The target was subunit III of a cbb3-type cytochrome c oxidase from Pseudomonadota, or possibly one domain of that subunit. The binder was a 113-residue nanobody whose starting design had no reliably predicted position on the target. All structures and binding outcomes were computed, and none was measured.

Target sequence: MPIRSTSLFAVLAMCFASFPTLAADPSVDVEEGREIFTKKAEPACTVCHTLADADASGAIGPNLNDLKPSADRVAAAVKSGIGVMPAFADSLTADEIATVSAYVAEVAGKE

Starting nanobody: QVQLQESGGGLVQAGGSLRLSCAASGNTSSTDEMGWYRQAPGKEREFVAAIFKGGYTIYADSVKGRFTISRDNAKNTVYLQMNSLKPEDTAVYYCASLPGRYWGQGTQVTVSS

Residues are numbered sequentially along each chain, not by an antibody scheme. All mutations were in the binder, and each design was built from and compared with the incumbent, the best design up to that point.

## Design 1: P99K

Lysine replaced Pro99 in CDR3, whose contacts could not be assigned in the starting design. Predicted binding was weaker. The variant also lacked a dependable pose, so no contact explained the decline.

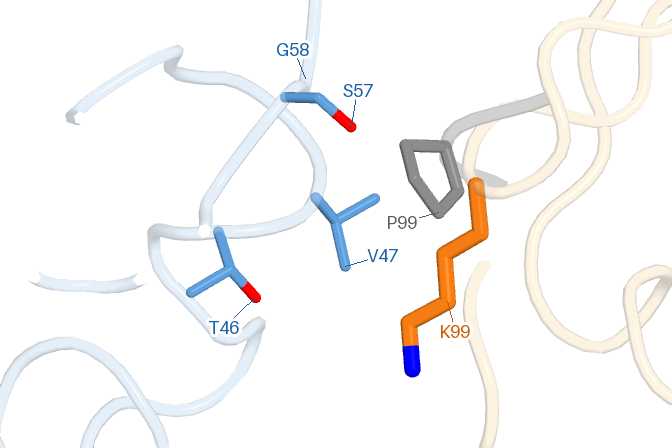
P99K near target Thr46, Val47, Ser57 and Gly58, with the old side chain gray, the new one orange and target residues blue. Throughout, dashed lines are the polar contacts of just the one model drawn; the description keeps to bonds found in a majority of the models.

## Design 2: F52A

Phe52 in CDR2, also without known partners, was cut back to alanine. The design ranked lower. Its placement remained uncertain, although the loss suggested a use for the aromatic ring.

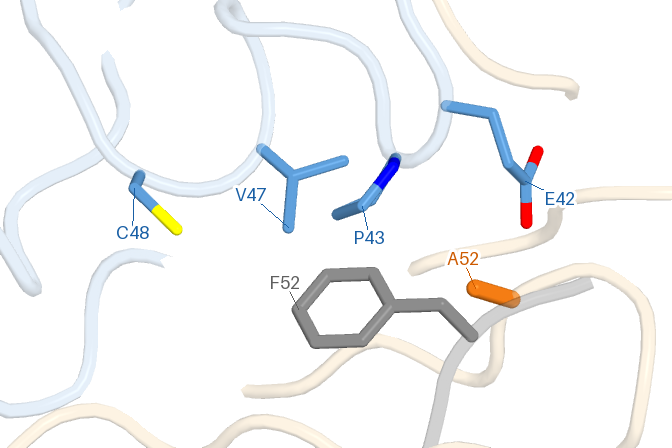
F52A near target Glu42, Pro43, Val47 and Cys48.

## Design 3: Y59F

This mutation removed the hydroxyl from Tyr59 in CDR2, which had no assignable contacts. It was predicted to be tolerated but brought no gain or settled pose, and it was not kept.

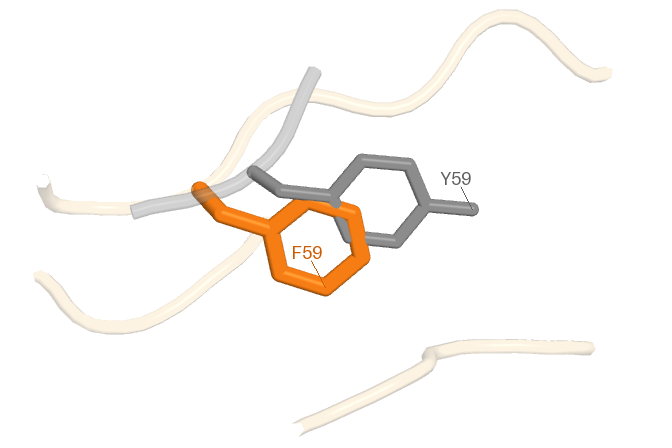
Y59F, with no target residue close enough to be drawn.

## Design 4: I58T

Ile58 in CDR2, whose partners were likewise unknown, became the smaller, polar threonine. Predicted affinity fell. Lost hydrophobic surface was a possible cause, but there was no trustworthy pose to confirm it.

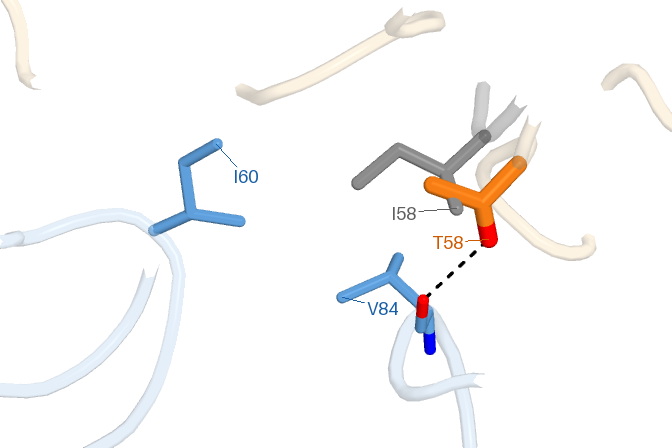
I58T near target Ile60 and Val84.

## Design 5: I58W

The same isoleucine was enlarged to tryptophan. This design also ranked below the start, and its placement was unresolved. Hydrophobic bulk alone did not appear to be what the position needed.

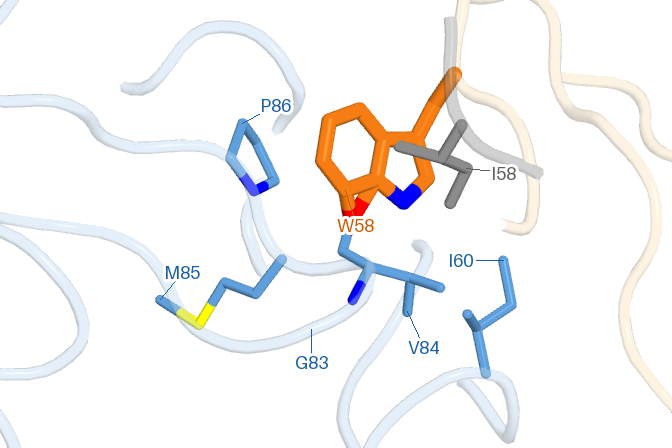
I58W near target Ile60, Gly83, Val84, Met85 and Pro86.

## Design 6: Y56I

Isoleucine replaced Tyr56, another CDR2 residue with no defined contacts. Predicted binding was stronger, and the design became the incumbent. The nanobody now had a credible pose, in which Ile56 grazed target Glu42 and Pro43. Such light contact hardly explained the gain; the more compact side chain may have let neighboring binder residues settle against the target.

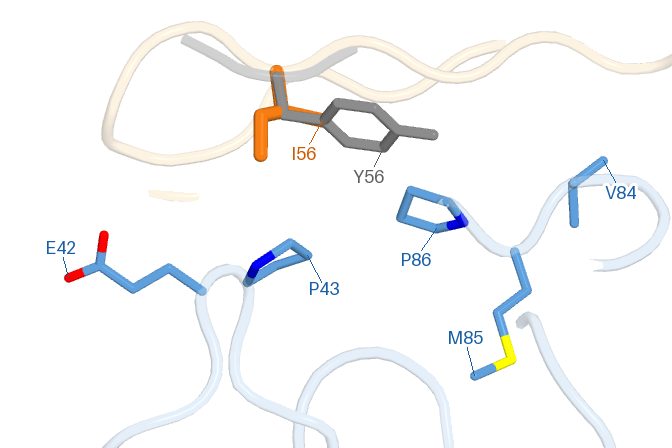
Y56I near target Glu42, Pro43, Val84, Met85 and Pro86.

## Design 7: P99K

Lysine was introduced at position 99 of the new incumbent, where the proline rested against target Val47. Predicted affinity fell sharply, and the pose became unreliable. A long, charged side chain was probably a poor partner for valine, and the loop may also have missed the backbone restraint of proline.

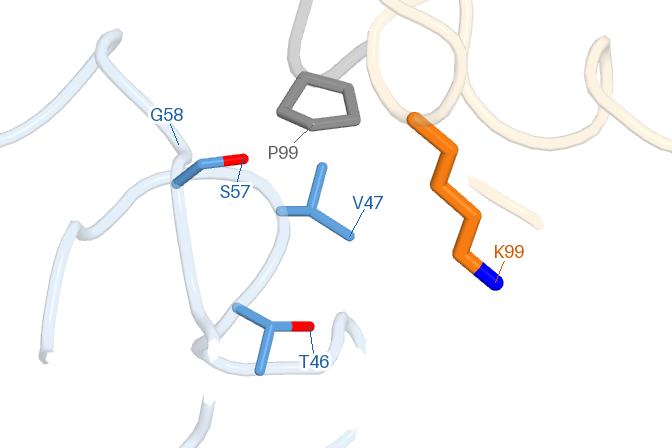
P99K laid onto the earlier design's pose, near target Thr46, Val47, Ser57 and Gly58.

## Design 8: L98F

Leu98 in CDR3 lay against target Val47 and Ile60 and was changed to phenylalanine. The design ranked far lower and could no longer be placed with confidence. A flat, larger ring presumably fitted these two branched side chains less well than leucine did.

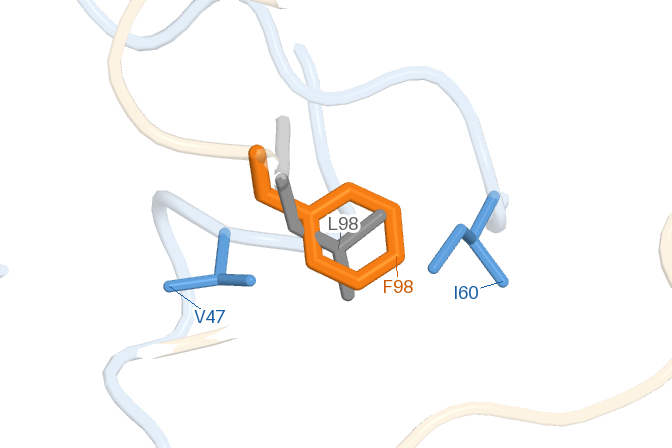
L98F laid onto the earlier design's pose, near target Val47 and Ile60.

## Design 9: I58V

Ile58, which contacted target Val84 and Pro86, was shortened by one carbon to valine. The mutation was predicted to be severely damaging, and no secure pose remained. The interface seemed to depend on the full reach of isoleucine.

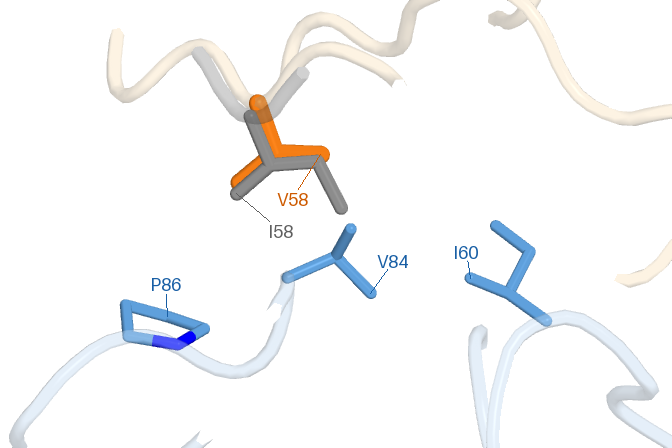
I58V near target Ile60, Val84 and Pro86.

## Design 10: F52V

Valine replaced Phe52, whose ring covered target Pro43, Val47 and Cys48. Predicted binding was much weaker, with no well-defined arrangement of the chains. Valine was hydrophobic but probably too small to span the three residues.

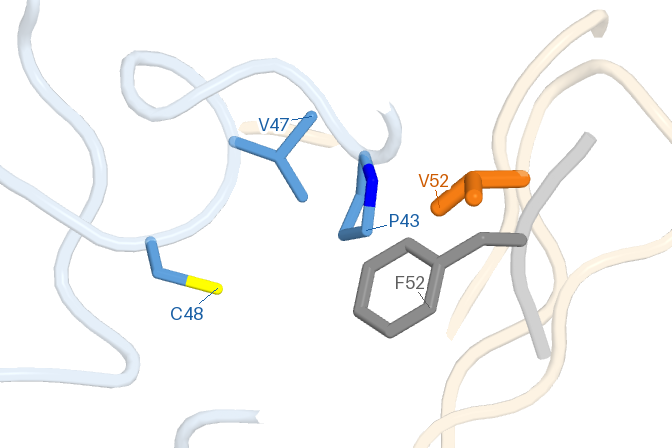
F52V near target Pro43, Val47 and Cys48.

## Design 11: Y59S

Tyr59 made only marginal contact with target Val84 and was reduced to serine. The ranking was essentially unchanged, and the incumbent stayed. Ser59 brushed Val84 in the same way. Together with Y59F, this suggested that neither the hydroxyl nor the ring contributed much.

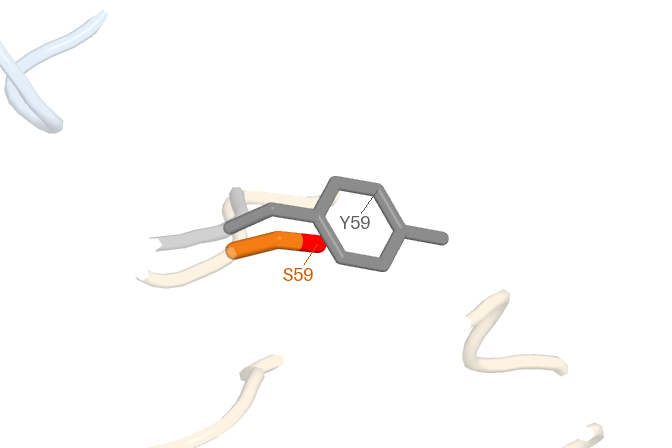
Y59S, with no target residue close enough to be drawn.

## Design 12: P99R

Arginine took the place of Pro99 beside target Val47. Predicted affinity was far lower, and the pose was again uncertain. Like lysine, arginine put a flexible, positive side chain where a compact nonpolar ring apparently fitted better.

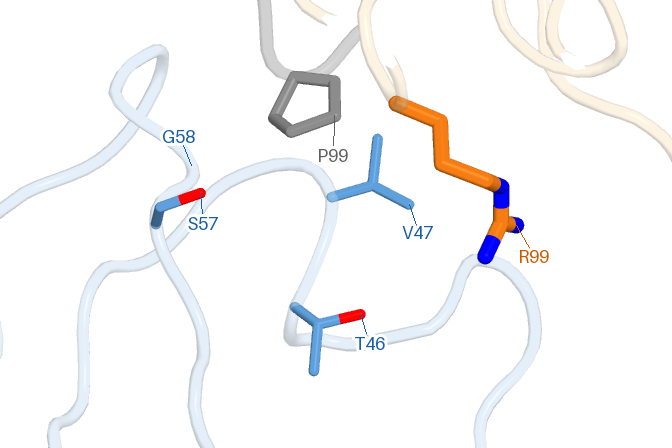
P99R laid onto the earlier design's pose, near target Thr46, Val47, Ser57 and Gly58.

## Design 13: I58L

Ile58, the partner of target Val84 and Pro86, was exchanged for its isomer leucine. The design ranked far below the incumbent and had no dependable pose. Size and hydrophobicity were preserved, so the branching pattern probably mattered. A requirement for isoleucine's exact shape would also account for the threonine, tryptophan and valine results.

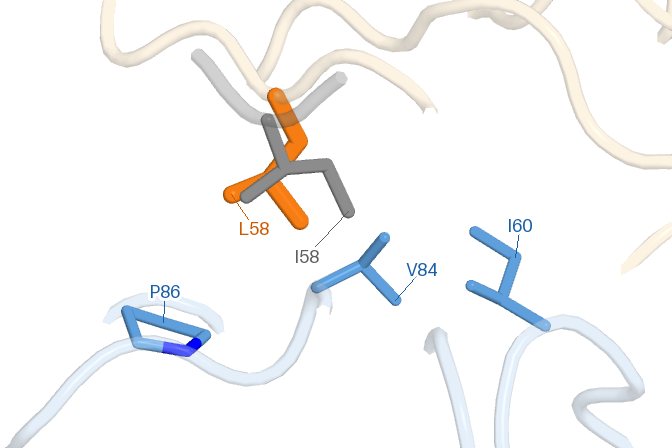
I58L near target Ile60, Val84 and Pro86.

## Design 14: F52H

Histidine was substituted for Phe52 over target Pro43, Val47 and Cys48. Predicted affinity dropped steeply, and confidence in the placement was lost. Aromatic character alone was evidently insufficient, perhaps because this ring was smaller and more polar.

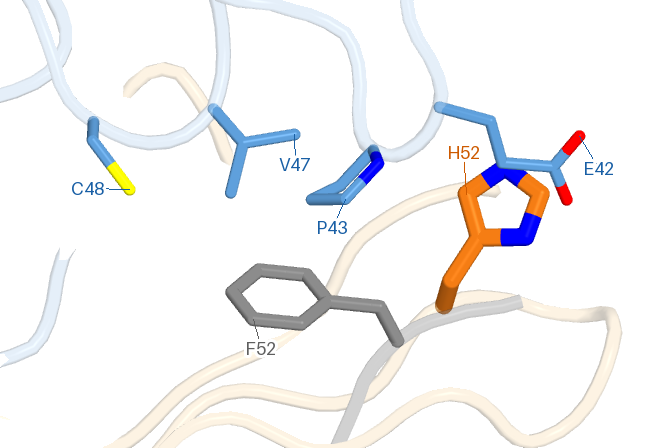
F52H near target Glu42, Pro43, Val47 and Cys48.

## Design 15: G54N

Gly54 in CDR2 had no consistent contact with the target and was changed to asparagine. The mutation was predicted to be advantageous and joined Y56I in the incumbent. Asn54 formed a hydrogen bond to the backbone of target Glu42, which plausibly added a polar anchor beside the hydrophobic contacts. Asparagine also adopts many of the turn conformations open to glycine, so the loop may have needed little adjustment.

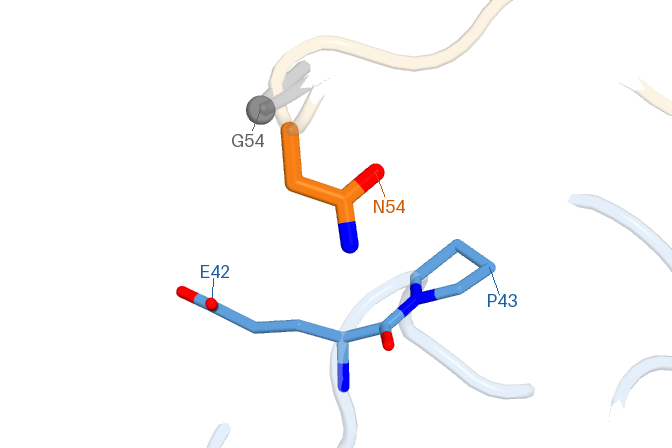
G54N near target Glu42 and Pro43.

## Design 16: P99K

The lysine mutation was made in the incumbent carrying Asn54, where Pro99 still met target Val47. Predicted binding was once more much weaker, and the variant could not be positioned reliably. The added CDR2 hydrogen bond apparently did not compensate for losing this proline.

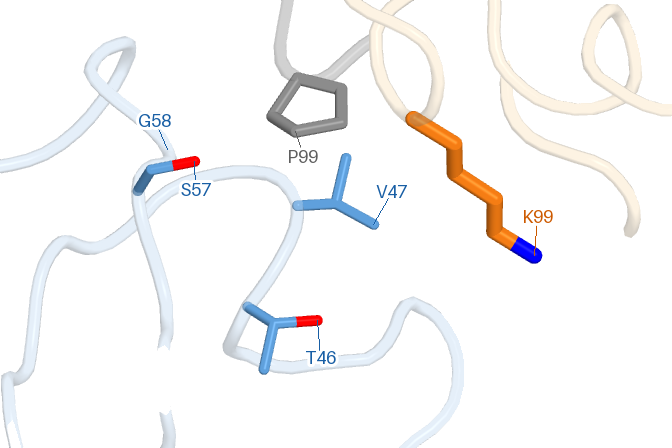
P99K laid onto the earlier design's pose, near target Thr46, Val47, Ser57 and Gly58.

## Design 17: E33N

Glu33 in CDR1, which sat against target Val47, became the shorter, neutral asparagine. Predicted affinity rose substantially, and the mutation was carried forward with Y56I and G54N. Asn33 kept the Val47 contact, while binder Asn54 now also packed against target Glu42. Burying a carboxylate beside a nonpolar residue is costly, so removing the charge may have allowed a closer fit, although the effects of charge and length were not separated.

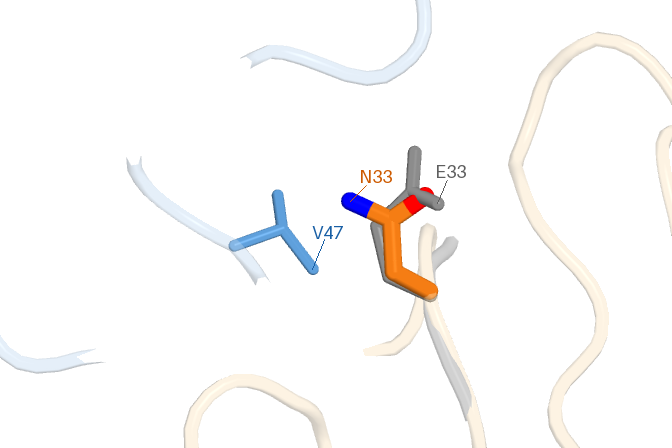
E33N near target Val47.

## Design 18: F52I

Isoleucine replaced Phe52, which still bridged target Pro43, Val47 and Cys48. The design ranked much lower, and its pose was indeterminate. With alanine, valine and histidine also disfavored, the site appeared to need a ring that was both broad and nonpolar.

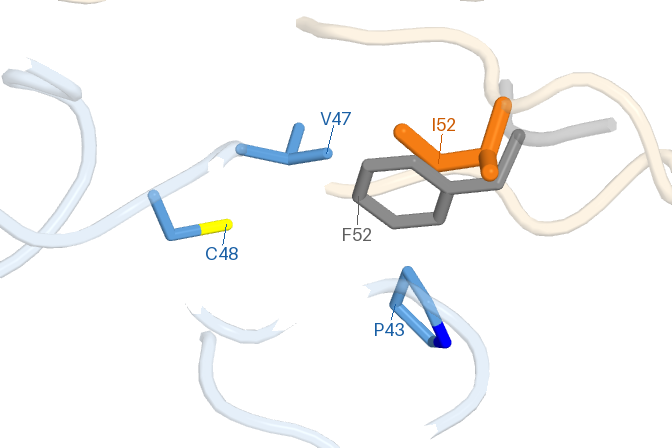
F52I near target Pro43, Val47 and Cys48.

## Design 19: L98F

Phenylalanine was introduced at position 98 of the triple mutant, where leucine contacted target Val47 and Ile60. Predicted affinity was lower, though by less than in design 8, and the incumbent was retained. This time a pose persisted, with Phe98 keeping Ile60 but losing Val47. Binder Phe47 gained contact with target Val84, and binder Arg101 with target Ala59. The ring seemed to shift the interface, and the new contacts did not make up the loss.

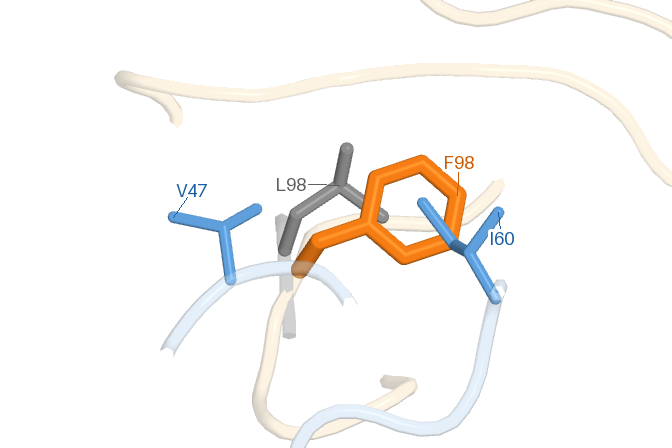
L98F near target Val47 and Ile60.

## Final design

The best design was design 17, carrying E33N, G54N and Y56I. It ranked far above the start, and its interface was predicted with moderate confidence.

Final nanobody: QVQLQESGGGLVQAGGSLRLSCAASGNTSSTDNMGWYRQAPGKEREFVAAIFKNGITIYADSVKGRFTISRDNAKNTVYLQMNSLKPEDTAVYYCASLPGRYWGQGTQVTVSS

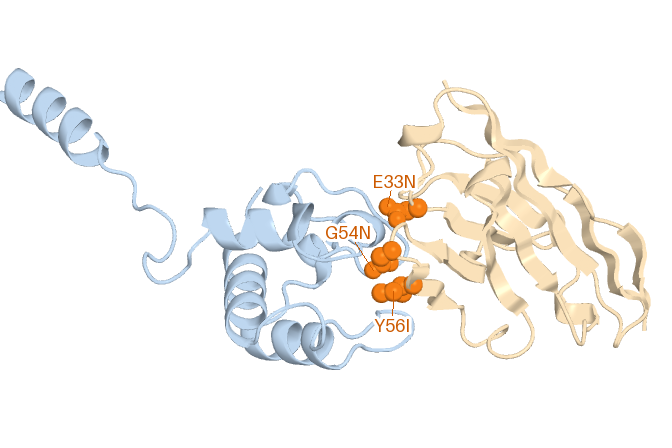
The whole final complex, with the target pale blue, the binder pale orange and the side chains that differ from the start shown as orange spheres.

## What the predictions favored

The predictions favored close nonpolar packing around target Val47, a helical residue contacted by all three CDRs. Binder position 52 needed phenylalanine to cover target Pro43, Val47 and Cys48. Position 98 preferred leucine between target Val47 and Ile60, and position 99 preferred proline against Val47. At position 33, also beside Val47, neutral asparagine was strongly favored over glutamate.

The surrounding target loops called for isoleucine at binder position 58 against Val84, isoleucine at 56, which in the final model lay against Pro86, and asparagine at 54 to hydrogen-bond with the Glu42 backbone. Binder framework residue Phe47 contacted target Ile60 but was never varied, and position 59 was permissive.

The predictions argued against charged side chains beside target Val47, smaller or more polar residues at binder position 52, and a bulky ring at 98. Even conservative changes at 58 were costly, suggesting that this target required a matching shape as well as hydrophobicity.